Engineer: How does a binder grip a site where exposed hydrophobic side chains sit among polar groups that are costly to strip of water?

Analyst: Generally by covering the hydrophobic parts closely while leaving the polar ones water or a partner. That is the problem on this patch of strands and loops in elongation factor 1-beta, from the TACK group of archaea. All structures and binding effects discussed here are computed predictions, not measurements.

Engineer: The target sequence, possibly a single domain, is: MDKMARLIVTVKIMPSDINVNLKDVYEQLKSTLPKEYSVLNYEIVPIAFGLKSLLVNISMPEEKEGGTSELEDIISNMDNVQSVEVLRVSRTF

The starting design, an 85-residue helical minibinder, is: QLREVYEEMAELFREFEEVAAAGGPESEEEAERLRRRLQRVMLRFIRFAEEGGDDPEGREVEEYYEEYSEEMDEVYEEYLERRRQ

The predicted pose of the binder on its target:
Amino acid sequence: MDKMARLIVTVKIMPSDINVNLKDVYEQLKSTLPKEYSVLNYEIVPIAFGLKSLLVNISMPEEKEGGTSELEDIISNMDNVQSVEVLRVSRTF
Amino acid sequence: QLREVYEEMAELFREFEEVAAAGGPESEEEAERLRRRLQRVMLRFIRFAEEGGDDPEGREVEEYYEEYSEEMDEVYEEYLERRRQ
């Protein structure tokens, strides 16, 4: 019942430029995603030399047609996003 | 292509090290300019690495980058500390 309902998708979001405010990107993501997605948490992760990326855990329906494709399309089309990478897909219990 | 971006990044880092070590207001402005250029090259490197796929040469370059990034972080933290004084 609840063990197959949702997935947690971990995404890494790279900014398009060094001046991008990653917290603003996170807030835009929250307002952009369809209601079937839930943002669980985020982290701003140092990469190197002061450059940072945005790591976000997102809950979505397991039975979503197309898997993570819609999520990736939404994020990659956002302003100030260079790329999105799905790092993990795991189940919630 | 990924190797070329890596080599540009490494060259900029060596220039940054030299300029940051010199000290003074002129060197600090140049070091900040080099830092921004280096960060932009890093974004480009990451993009190409994500697009590169299974290329064995690309994987080798990514390993070089991983080892080098720790050194770059240490130098950057020392630079920030000197500026705070």

What happens with Y65W, in the binder's third helix?

Analyst: Tyr65 only grazes the target's Ile47 and Ala48. With the mutation, predicted binding is stronger, and this becomes the current lead. Trp65 rests against Ala48, while binder Met42 gives up its contact there. The larger ring probably covers this small hydrophobic residue better.

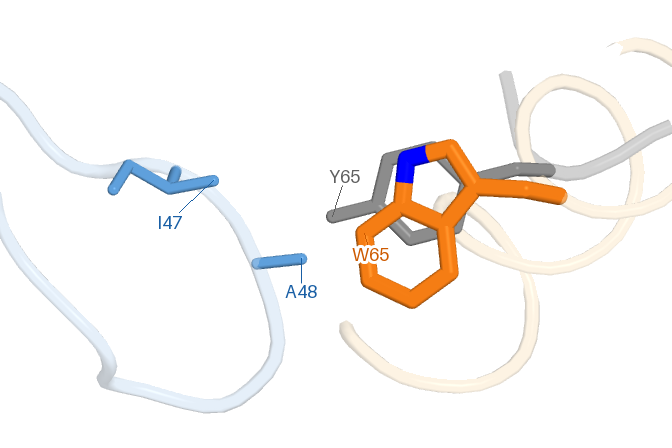
Y65W beside target Ile47 and Ala48, with the old side chain gray, the new one orange and target residues blue. Throughout, dashed lines are the polar contacts of just the one model drawn; the text follows the consensus of the predictions, so the two can differ.

Engineer: What about R35L, R40A and I46K together, in the second helix?

Analyst: Arg35 lies against target Phe49, Arg40 forms a salt bridge with target Asp17 and touches Ile18, and Ile46 meets target Met14. Predicted affinity falls sharply, and no reliable pose emerges. Removing a salt bridge and placing a charge beside methionine could both hurt, but this step cannot separate the mutations.

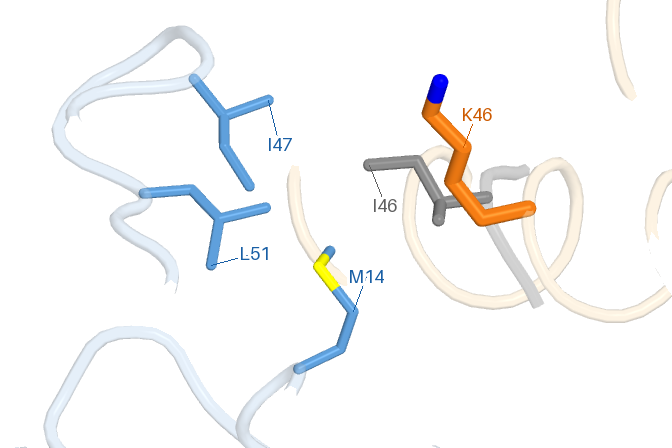
I46K with target Met14, Ile47 and Leu51.

Engineer: And L43V, in the middle of that helix?

Analyst: Leu43 contacts target Asp17, Ile18 and Leu51, with a backbone hydrogen bond to Gln82. The variant is far inferior by the score. Val43 touches Met14, Leu51 and Gln82 but loses Asp17, Ile18 and the hydrogen bond. Nearby contacts rearrange, with binder Arg36 and Arg40 both leaving Ile18. Valine is probably too short to span leucine's space.

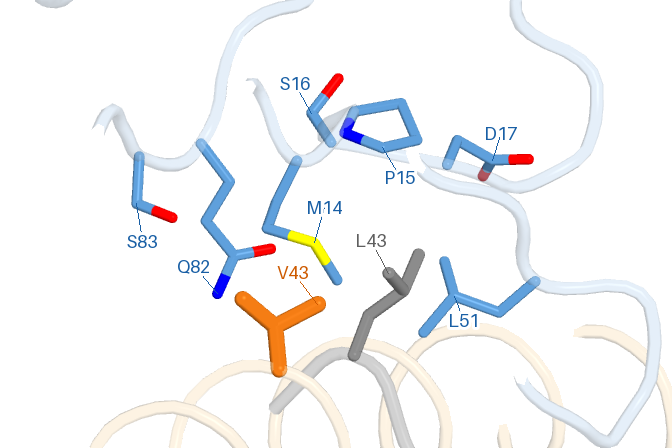
L43V among target Met14, Pro15, Ser16, Asp17, Leu51, Gln82 and Ser83.

Engineer: How does the pair F16R and R36K fare?

Analyst: Phe16, in the first helix, presses against target Phe49, and Arg36, in the second, against target Ile18. Predicted binding is much weaker, with no trustworthy pose to inspect. Trading an aromatic partner of Phe49 for a charge seems the likelier cause, though the lysine may contribute.

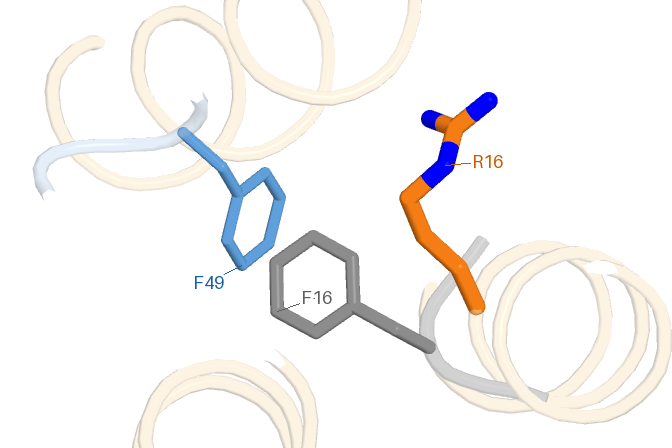
F16R near target Phe49, with the variant laid onto the earlier design's pose.

Engineer: Suppose the mutations are R36P and M42I.

Analyst: Arg36 again starts on Ile18, while Met42 contacts target Phe49 and Leu51. This pair is superior by the score, and both mutations carry forward. Pro36 only brushes Ile18, and Ile42 keeps methionine's partners. The less flexible isoleucine may cost less to fix in place, but neither mutation can be credited alone.

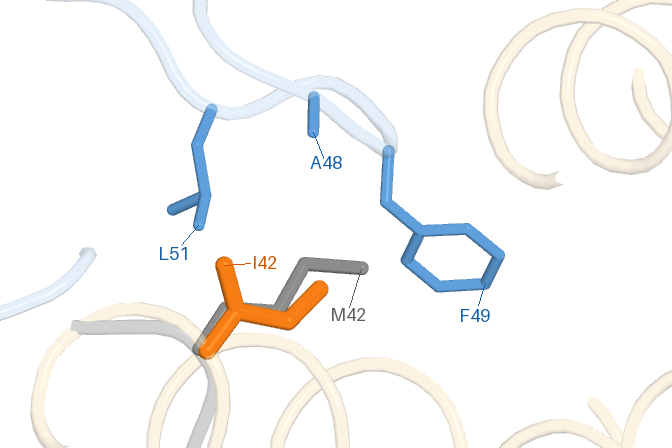
M42I beside target Ala48, Phe49 and Leu51.

Engineer: What does R47S do to the binder's second helix?

Analyst: Arg47 lies along target Gln82. Predicted affinity falls with serine, so arginine stays. Ser47 still touches Gln82, which leaves the loss without an obvious missing partner. A small side chain may simply cover less of the glutamine.

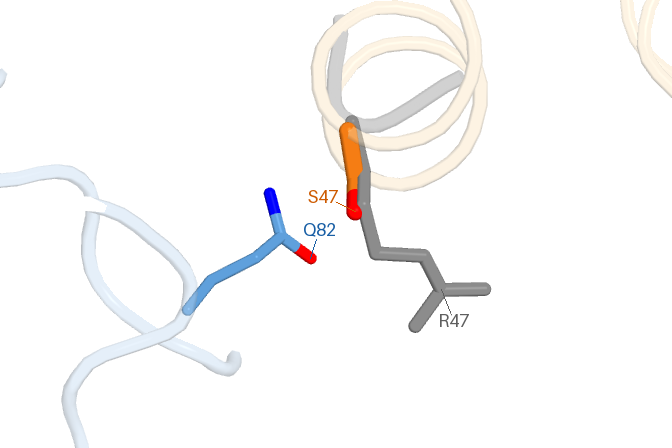
R47S next to target Gln82.

Engineer: How about E4R, I46L and G52A in one step?

Analyst: Glu4 in the first helix and Gly52 in the second have no lasting target contact, while Ile46 sits against target Met14. Predicted affinity rises, and all three join the current lead. Leu46 keeps Met14, and Arg4 and Ala52 remain off the interface. Leucine and alanine suit helices better than the residues they replace, so the binder may be steadier, but the individual contributions are unknown.

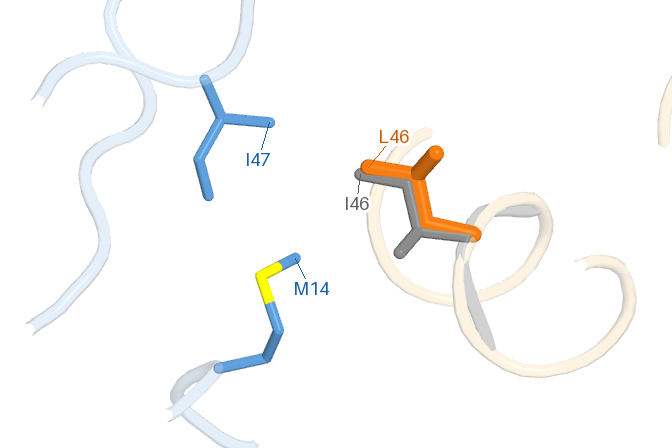
I46L with target Met14 and Ile47.

Engineer: Does reversing a charge with E17K matter?

Analyst: The binder's Glu17, in the first helix, makes no persistent contact with the target. Predicted binding is essentially unchanged, and the current lead keeps glutamate. Lys17 finds no partner either, so this charge seems too remote to matter.

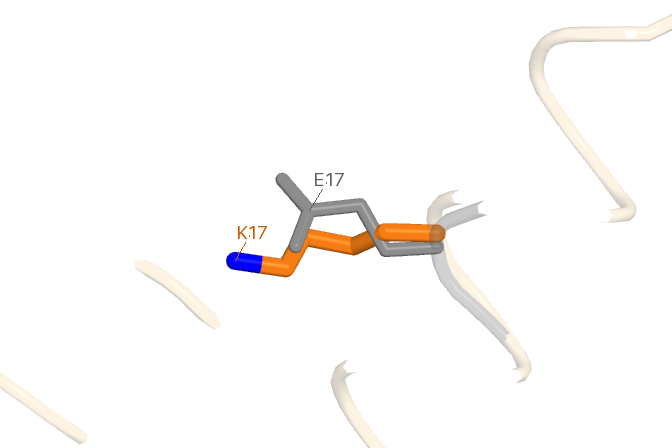
E17K, with no target residue close enough to be drawn.

Engineer: What comes of E50H, in the second helix?

Analyst: Glu50 donates or accepts a hydrogen bond with target Ser83, and in the starting design it lies near target Glu85, a like charge. The mutation makes predicted binding stronger and is retained. His50 settles against Ser83 without that hydrogen bond. Relief of repulsion from Glu85 plausibly outweighs the lost bond.

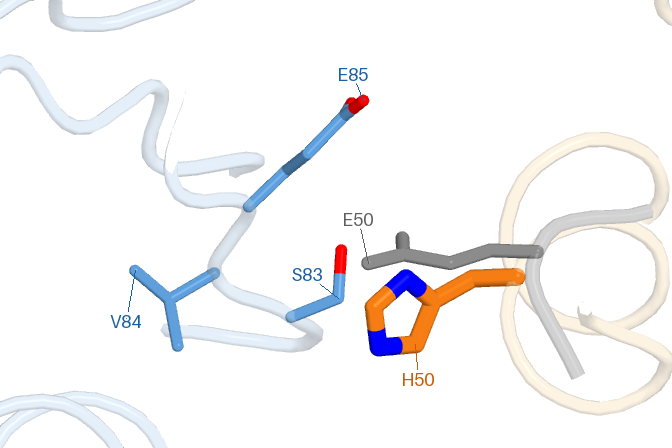
E50H alongside target Ser83, Val84 and Glu85.

Engineer: And histidine elsewhere in the binder, with F16H?

Analyst: Phe16 is still paired with target Phe49. By the score, the histidine version is inferior, and it is dropped. His16 maintains the contact, but its smaller, more polar ring is probably a poorer match for an exposed phenylalanine.

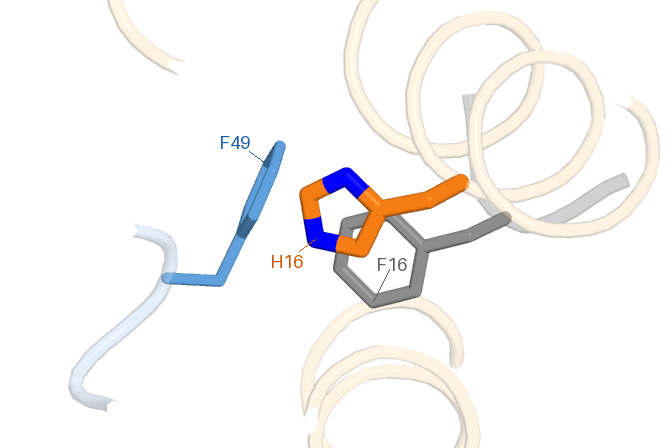
F16H against target Phe49.

Engineer: What if L43T and L46S come together?

Analyst: Leu43 holds target Asp17, Ile18 and Leu51 and has its backbone bond to Gln82, while Leu46 covers Met14. Predicted affinity falls steeply. The pose shifts: Thr43 meets Met14 and Gln82, Ser46 hydrogen-bonds to target Lys12, and binder His50 reaches target Glu85 and Leu87. Binder Arg40 loses its salt bridge and Ile18, and Arg47 leaves Gln82. Together, the small polar residues apparently cannot anchor the helix as the leucines do.

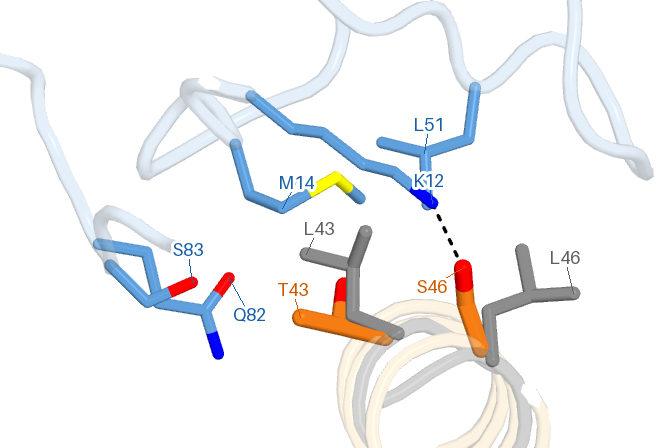
L43T and L46S with target Lys12, Met14, Leu51, Gln82 and Ser83, the old binder laid onto the new pose.

Engineer: How does R35L behave on its own?

Analyst: In the current lead, Arg35 only skims target Phe49. Predicted binding is weaker with leucine, so the mutation is not kept. Leu35 does lie against Phe49, but binder Met72 loses its contact with that ring. The new contact may just displace a more useful one.

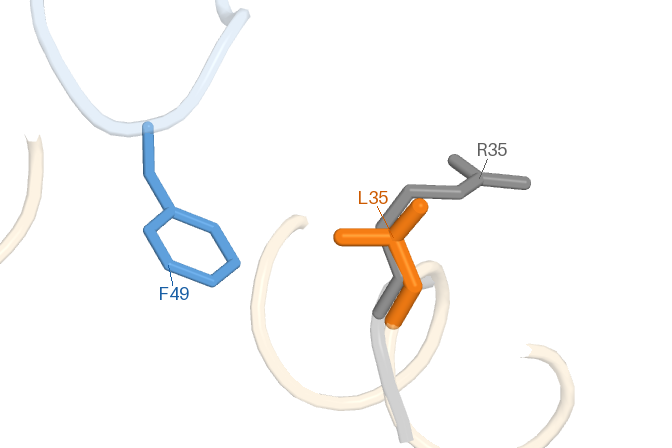
R35L beside target Phe49.

Engineer: Turning to the third helix, what about D73V?

Analyst: Asp73 hydrogen-bonds to the backbone of target Phe49. Valine lowers predicted affinity, and aspartate remains. Val73 hardly reaches target Ile47 and has no side-chain group to make that bond. Binder Arg35 picks up a bond to the Phe49 backbone, but Trp65 moves from Ala48 to Ile47 and Leu46 leaves Met14. Aspartate probably helps keep the loop aligned with the binder.

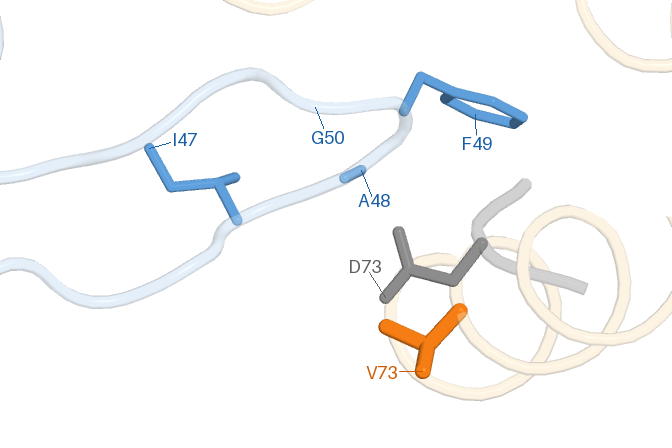
D73V near target Ile47, Ala48, Phe49 and Gly50.

Engineer: What happens with L43N?

Analyst: Leu43 has the same partners as before: Asp17, Ile18, Leu51 and Gln82. The asparagine design is inferior by the score, and by a wide margin. Asn43 hydrogen-bonds to the backbone of target Pro15 and touches Gln82, but abandons the others. Binder Arg40, Leu46 and Arg47 also lose Ile18, Met14 and Gln82, respectively. Like valine and threonine, asparagine seems unable to supply leucine's combination of reach and hydrophobic bulk.

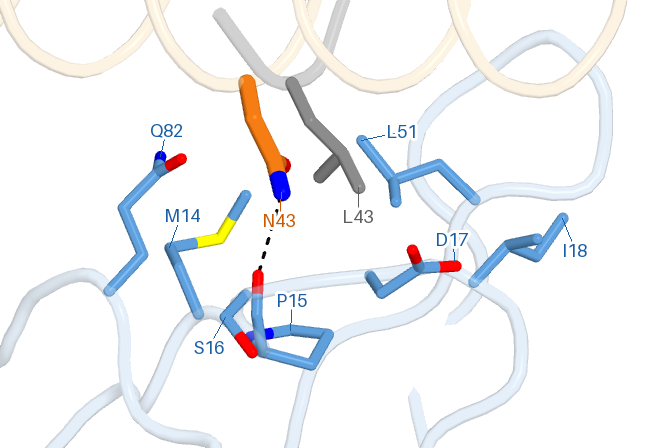
L43N among target Met14, Pro15, Ser16, Asp17, Ile18, Leu51 and Gln82.

Engineer: And P36E, in the second helix?

Analyst: Pro36 has only a glancing contact with target Ile18. Predicted affinity holds about level, so proline stays. Glu36 makes fuller contact with Ile18 to no evident benefit, suggesting that this position contributes little.

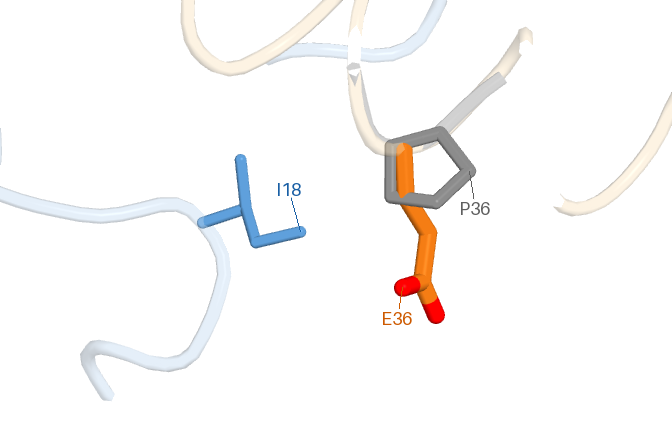
P36E next to target Ile18.

Engineer: What does F16V do?

Analyst: It replaces the binder ring that meets target Phe49. Predicted binding becomes far weaker, and Phe16 is kept. Val16 still touches Phe49, so hydrophobic contact alone appears insufficient. With histidine costing less than valine, the position seems to favor a large, flat, nonpolar side chain.

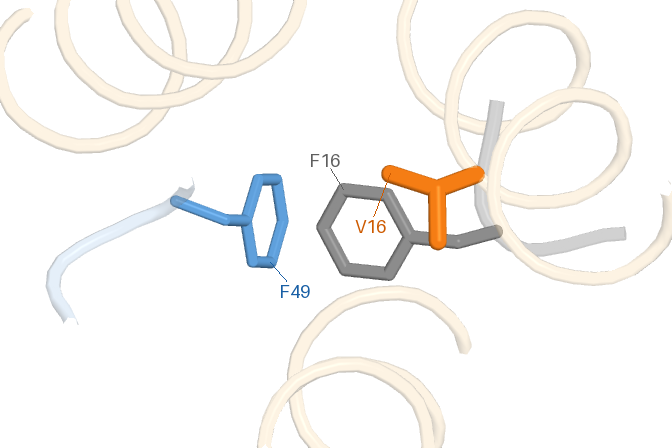
F16V against target Phe49.

Engineer: Which design comes out best overall?

Analyst: The one reached with E50H, which also carries E4R, R36P, M42I, I46L, G52A and Y65W. It is far superior to the start by the score, and its interface is predicted with confidence.

Its sequence is: QLRRVYEEMAELFREFEEVAAAGGPESEEEAERLRPRLQRVILRFLRFAHEAGDDPEGREVEEYWEEYSEEMDEVYEEYLERRRQ

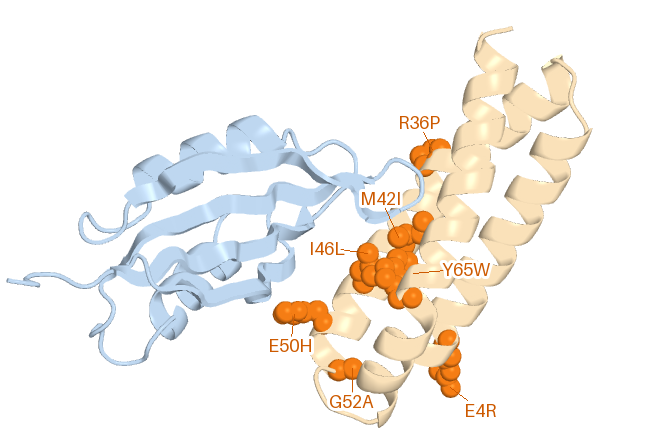
The whole final complex, with the target pale blue, the binder pale orange and side chains that differ from the start as orange spheres.

Engineer: So what does this target want from a binder?

Analyst: The predictions favor enclosing target Phe49 with the binder's Phe16, Leu38, Ile42, Met72 and Tyr76, while Gln39 and Asp73 hydrogen-bond to its backbone. Position 16 does best with phenylalanine, and position 73 with a polar partner for the loop. The other anchor is Leu43, reaching target Asp17, Ile18 and Leu51, with hydrophobic Leu46 on Met14 nearby.

Around these, the predictions favor a large ring at binder position 65 over target Ala48, a long side chain at 47 along Gln82, and histidine rather than an acid at 50 near Glu85. Arg40 pairs with target Asp17, though its value is never isolated. Binder positions 17 and 36 look tolerant. The changes to avoid are smaller or polar residues at 16 and 43, valine in place of Asp73, and added hydrophobic contacts, such as Leu35, that come at the expense of existing ones.